Q: What chemical problem does this site on the DUF192 domain-containing protein from Aidingimonas pose?

A: It mixes methionines and aromatic rings with arginines and small polar residues, so a minibinder must cover greasy surface while accommodating charges and hydrogen-bonding groups. Every structure and binding effect discussed here comes from computation, and none is measured.

Q: The target sequence is MTPRRLLVTVLWLSLTSAVSAGEHASSDMAFDTGTLTIDTGEREERLSVELAKTGQQRSRGLMERDHLDDDAGMLFLYEQERSSRTSFWMYRTRIPLDIAFIDGAGEIAAMRRMPPCEAESPGGCPTYEAGVAYVAALEVNAGYFEERGIDIGDRVALDGESVGRDGER

The starting binder is EEEEEEDSFDAEDIFAILKEGVEEGESPETVRAALYRALESQSLEEEDRAFMKEIIEDFLKMYEAGDAEAIMKFPDRF

Folding the sequences together gives this model.
């Protein structure tokens, strides 16, 4: 009886030390980053963007984020021009966003306000059609574009290179 | 051509499979098998694969609930 009590006491001290194993959420998706500039004709606005380049990255988007810095966003990039009839959604997106659809000339061609969606399933969330053909889309905090006077026709560059593809290659 | 970006399996692909399932009257089990077959054909990092499995299961809940209207209102892929 006495030797087992000593072992139990030592095990308790060891167990308290061994329980320090944190389950890091190492399963989070990684995004490359860049600097976006938007030329309004009167000034140039700069923001830091995460780049959604793969189907999985684009599907994840800004899901489950509780915060997006004032001068931060996500740039969605595509191999091919997207049809005007493709849509975005806000499934599992907790923060209100504005989206700008960027055409092949590198110009903002459409914008939308997208409220958060807390629906239990994807089908409970509205979709937001682009209404224009586009090569990229930019998501930012709701109000970002209005507060900075960013509008249709403004030119977008990623790391100093136009986002547009017209006349490229 | 040297573009490294691959438009791989995404949520639009999931909706396309769900829409076909609704149109053909497929069982949830058949739709699940089709979704996982499409996902398994992809060369994905573990984190990306885990996320897409999570999304697949969310869509399957919608399918199992018989929410055909919500499924069919999504635009077709290009």

Each design is compared with the template, the best binder so far. What does E3→R + F59→Y do?

A: Predicted binding is weaker. In the binder's opening loop, R3 only grazes target Q80. In helix 3, Y59 meets target W89 and P122 just as phenylalanine does, while binder D48 loses target M29. The added hydroxyl finds no evident partner, but either swap could be responsible.

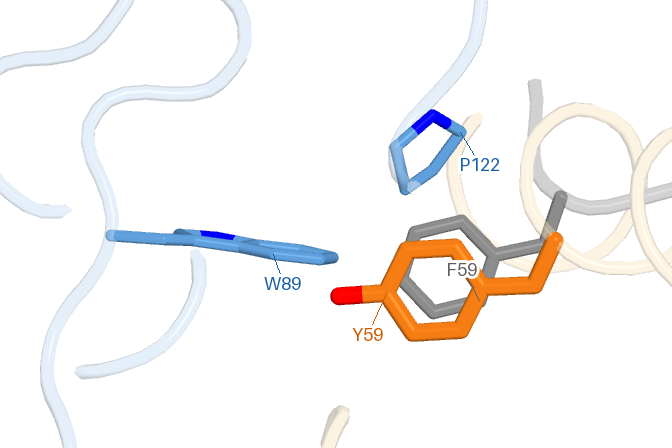
F59→Y beside target W89 and P122, with the old side chain gray, the new one orange and target residues blue. The close-ups each come from a single predicted structure, whose polar contacts are dashed; the description keeps to bonds found in a majority of the models.

Q: How about I55→V in helix 3?

A: It scores below the template. Isoleucine rests against target M63, whereas valine, one carbon smaller, makes no steady contact. It is probably too short to bridge the gap.

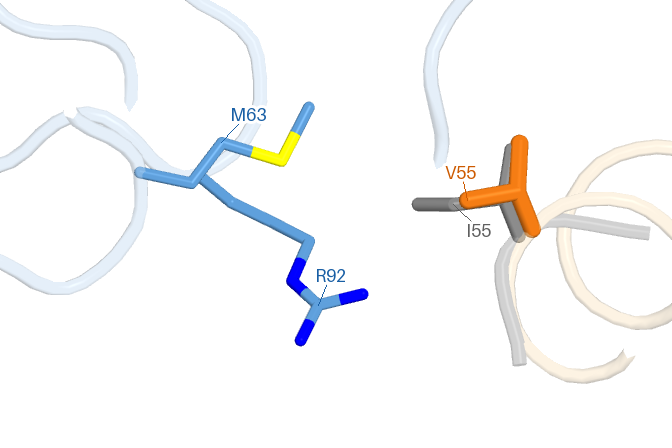
I55→V with target M63 and R92.

Q: And D58→P + M62→V, farther along that helix?

A: Predicted affinity decreases. Binder D58 hydrogen-bonds to target Y91 and forms a salt bridge with R92. Proline does neither, keeping only target P122, and it tends to disrupt helices. Valine at 62 also touches P122 but loses methionine's contact with target G123. The pose shifts, and both swaps are plausible causes.

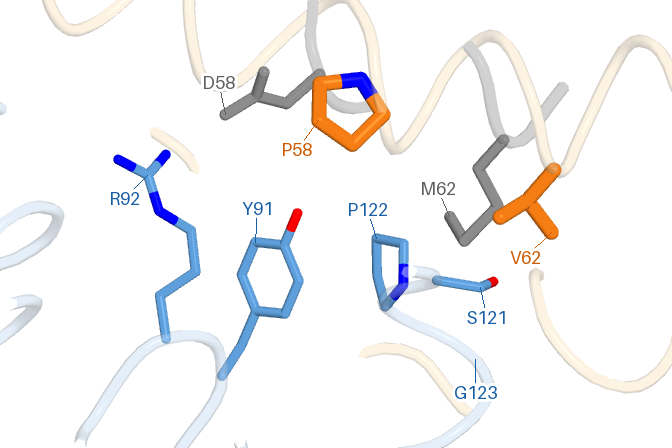
D58→P + M62→V with target Y91, R92, S121, P122 and G123.

Q: What comes of R77→D in the binder's tail?

A: Predicted binding is stronger, and this becomes the template. Arginine has no steady partner, but D77 lies against target T86 and makes a backbone-to-backbone hydrogen bond with S87. That bond needs no particular side chain, so the short acid may help by letting the tail settle near a polar stretch that carries target R82 and R85.

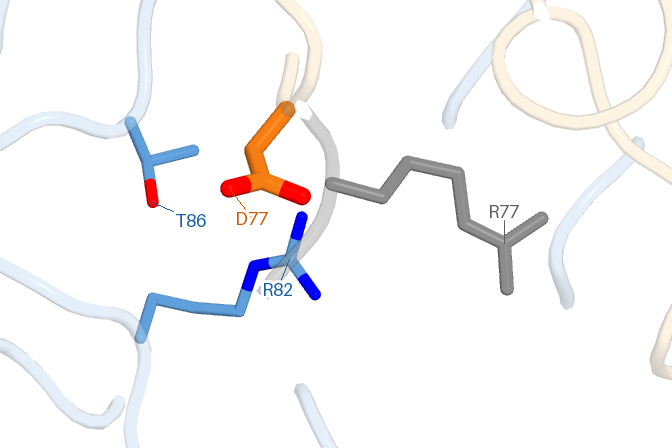
R77→D with target R82 and T86.

Q: What about F51→D in helix 3?

A: Predicted affinity is far lower. The phenylalanine ring nestles among target M29, S59, R60 and M63. Aspartate keeps M29 and forms a salt bridge with R60, but loses the others, and the pose moves. A charge pair apparently cannot replace a large nonpolar ring here.

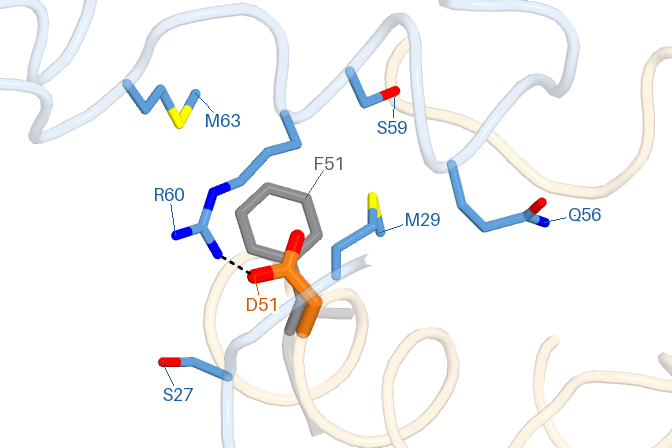
F51→D with target S27, M29, Q56, S59, R60 and M63.

Q: How does F59→W + K61→R fare, both in helix 3?

A: It scores above the template and replaces it. Binder position 59 trades target W89 for G123 while keeping P122, and binder D58 picks up P122, although some other contacts lapse. Proline and glycine offer a surface that a broad indole ring may cover well. Neither lysine nor arginine at 61 steadily touches the target, but this pair alone cannot assign credit.

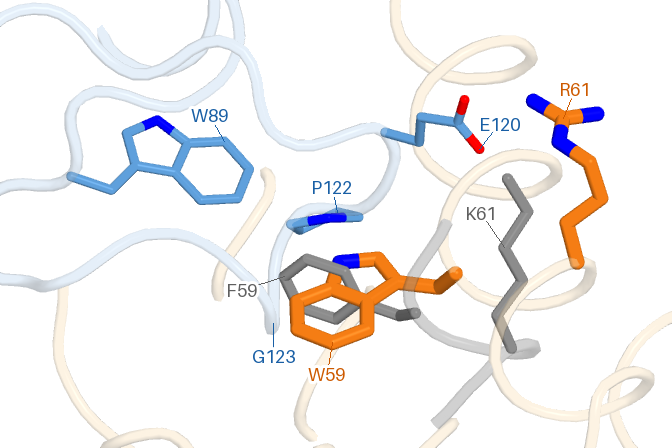
F59→W + K61→R with target W89, E120, P122 and G123.

Q: What happens with E2→W + E54→N + I55→M + W59→I?

A: Predicted binding is much weaker, and the complex cannot be placed reliably. In the template, binder E54 pairs with target R92, I55 touches W89, and W59 covers P122 and G123, while E2 has no steady partner. Losing a charge and a ring together could be costly, but the individual effects are unknown.

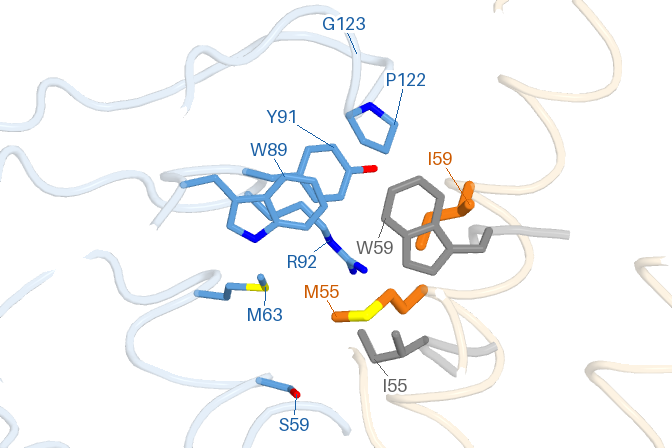
I55→M + W59→I with target S59, M63, W89, Y91, R92, P122 and G123.

Q: And E3→Q + D77→L, at opposite ends of the binder?

A: Predicted affinity decreases sharply. Position 3 stays free of steady contacts. Leucine at 77 moves to target W89, giving up aspartate's contacts with T86 and S87. In the shifted pose, binder D76 takes over the backbone bond to S87. A greasy side chain may pull the tail out of register, though this swap is not isolated.

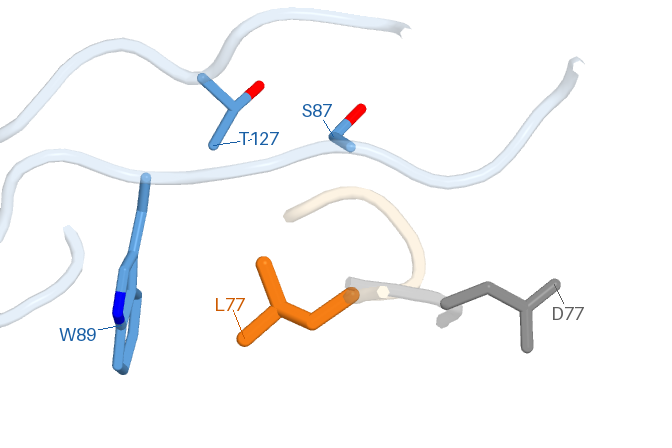
D77→L with target S87, W89 and T127, the old binder overlaid on the new pose.

Q: What does D7→N + R61→K give?

A: It scores far below the template. In the opening loop, N7 removes a like-charge approach to target E79, which ought to help, and position 61 has no steady partner either way. Elsewhere, binder A11, W59 and F78 lose target W89, G123 and S87, respectively. Contacts at the swapped positions do not explain the drop.

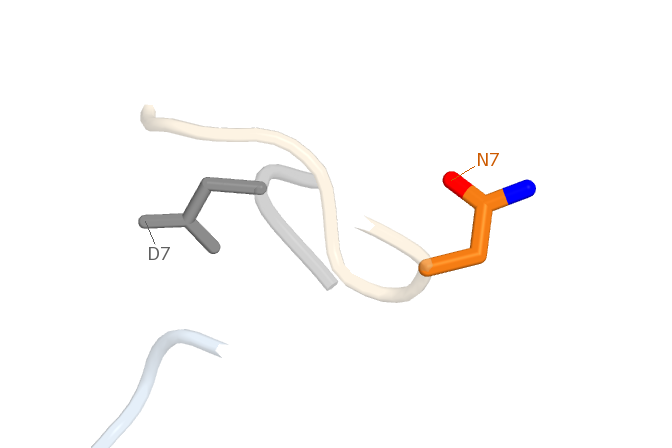
D7→N, with the old binder overlaid on the new pose and no target residue close enough to draw.

Q: And R61→K alone?

A: Predicted binding is essentially unchanged, and the template keeps R61. Neither side chain engages the target. This suggests that W59 supplies the earlier gain, and that the preceding loss comes from N7 or from its combination with K61.

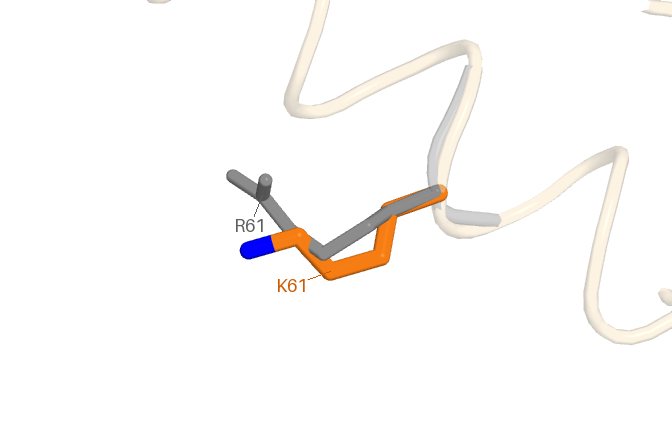
R61→K, with no target residue close enough to draw.

Q: What about E47→A in helix 3 + F78→M at the tail's tip?

A: The pair is predicted to impair binding. Alanine keeps glutamate's contact with target D28. Methionine at 78 retains target W89 and gains a backbone hydrogen bond to R82, but loses S87. A flexible chain may fit there less well than a flat ring, although the two swaps are not separated.

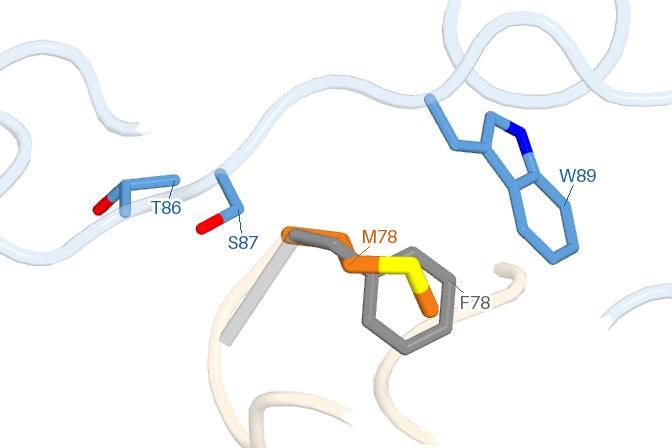
F78→M with target T86, S87 and W89.

Q: How does F78→Q do?

A: Predicted affinity is much lower, and no trustworthy arrangement of the complex emerges. Phenylalanine lies against target S87 and W89, and a polar amide is probably a poor substitute beside that tryptophan. The methionine result is also consistent with a preference for a ring.

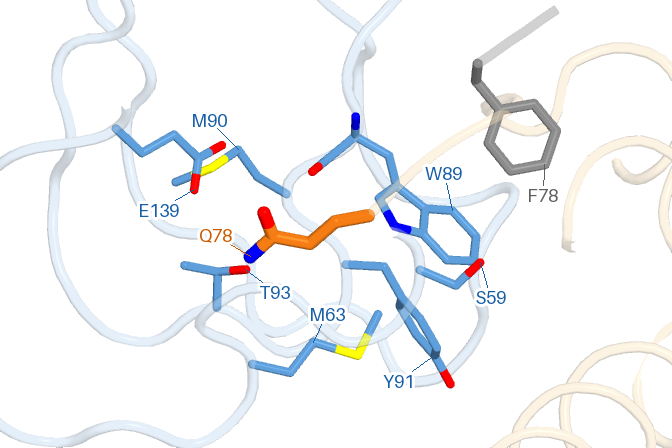
F78→Q overlaid on the template's pose, with target S59, M63, W89, M90, Y91, T93 and E139.

Q: What follows from E4→Q + E6→N + A11→L + I17→M, in the opening loop and helix 1?

A: Predicted binding is weaker. Binder N6 gains a backbone hydrogen bond to target Q56, while positions 4 and 17 remain without steady partners. Leucine at 11 keeps the backbone bond to target S59 but leans on that serine instead of W89. The pose shifts, and binder F51 loses target M29. Extra bulk at 11 is one possible cause.

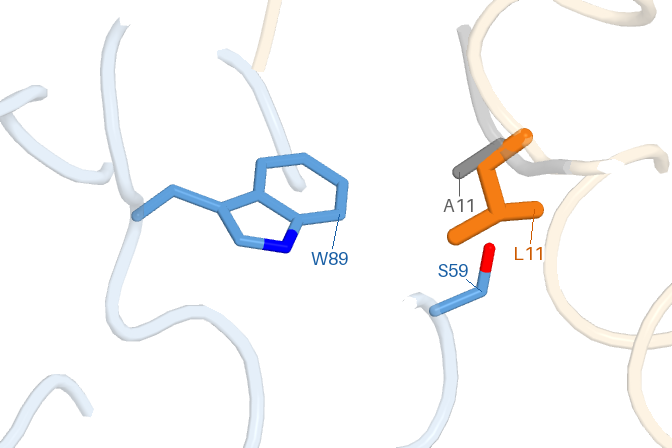
A11→L with target S59 and W89.

Q: And W59→L?

A: This is predicted to impair binding. Leucine keeps target P122 but loses G123, and in the altered pose binder M62 loses target S121 and G123. Since tryptophan also outscores phenylalanine, the breadth of its ring system seems to matter beyond simple greasiness.

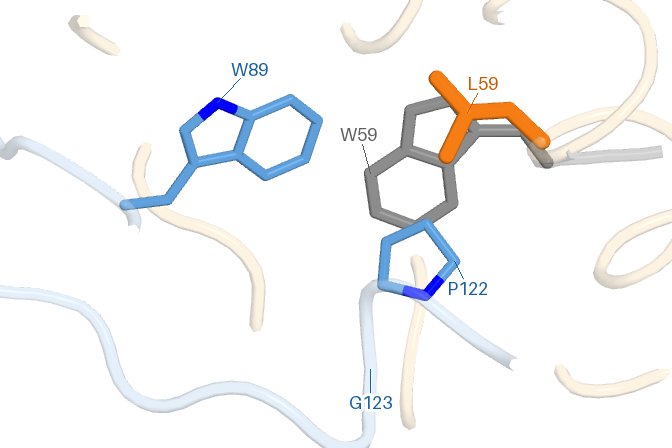
W59→L with target W89, P122 and G123.

Q: How about E5→D + E6→D + D7→N + E47→A?

A: Predicted affinity increases, making this the template. Binder D5 and D6 have no steady partners, but N7 sheds the repulsion with target E79 and bonds backbone to backbone with G55. Binder F9 does likewise with target Q56. A47 touches target M29 as well as D28, and removes an acid from beside that aspartate. Both N7 and A47 appear in earlier designs that score lower, so context seems to matter and no single swap earns the credit.

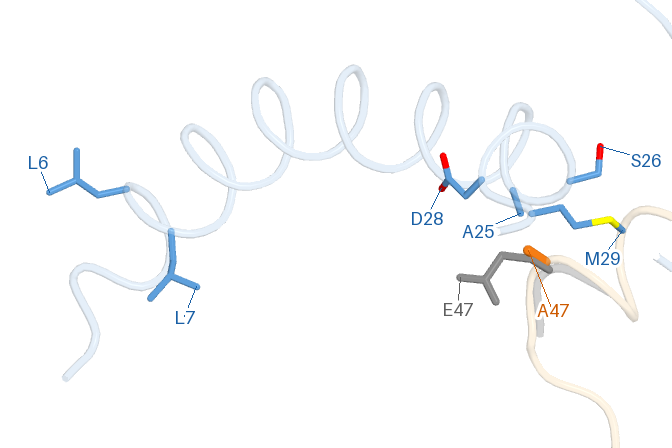
E47→A with target L6, L7, A25, S26, D28 and M29.

Q: What does L44→M + D58→E do?

A: The design scores below the template. In the loop before helix 3, M44 touches target Q56 as leucine does, and E58 keeps aspartate's interactions with target Y91, R92 and P122. Binder D48 gains target M29, while A50 loses A25. These small differences give no clear explanation.

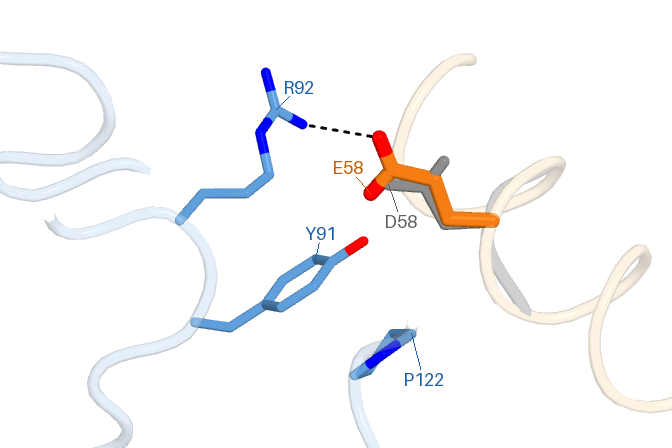
D58→E with target Y91, R92 and P122, the old binder overlaid on the new pose.

Q: And D10→Q + M52→K?

A: Predicted binding is far weaker, with the binder's placement left uncertain. In the template, D10 sits just before helix 1 against target G55, and M52 in helix 3 meets target Q56. Lysine may put a charge in a sheltered spot, or glutamine may start the helix less well than aspartate.

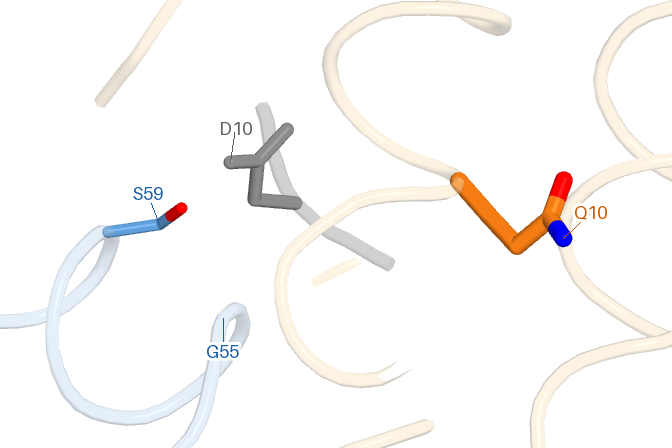
D10→Q overlaid on the template's pose, with target G55 and S59.

Q: Which design is best overall?

A: It carries E5→D + E6→D + D7→N + E47→A + F59→W + K61→R + R77→D. Its interface is confidently modelled, and its predicted binding is far stronger than that of the starting binder.

Its sequence is EEEEDDNSFDAEDIFAILKEGVEEGESPETVRAALYRALESQSLEEADRAFMKEIIEDWLRMYEAGDAEAIMKFPDDF

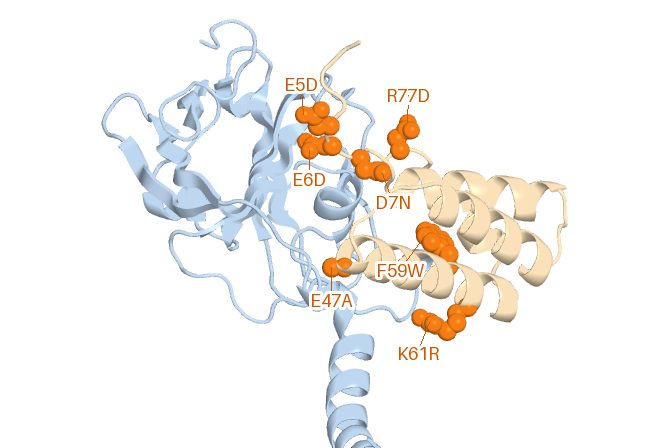
The final complex, with the target pale blue, the binder pale orange and side chains that differ from the start as orange spheres.

Q: What does this target want from a binder?

A: The predictions favor large nonpolar side chains along helix 3: phenylalanine at 51 against target M29 and M63, isoleucine at 55 by W89 and Y91, and tryptophan at 59 over P122 and G123. In the tail, they favor aspartate at 77, with its backbone bonded to target S87, and phenylalanine at 78 against W89.

Less certainly, because the swaps come in groups, they favor binder E54 and D58 facing target R92, methionines at 52 and 62, aspartate at 10, alanines at 11 and 47, and an opening loop whose backbone pairs with target G55 and Q56. Position 61 accepts lysine or arginine.

The predictions argue against shrinking positions 55 or 59, replacing the rings at 51 or 78 with polar groups, and probably against proline at 58 or leucine at 77. In these models, a new salt bridge does not make up for losing a well-seated ring.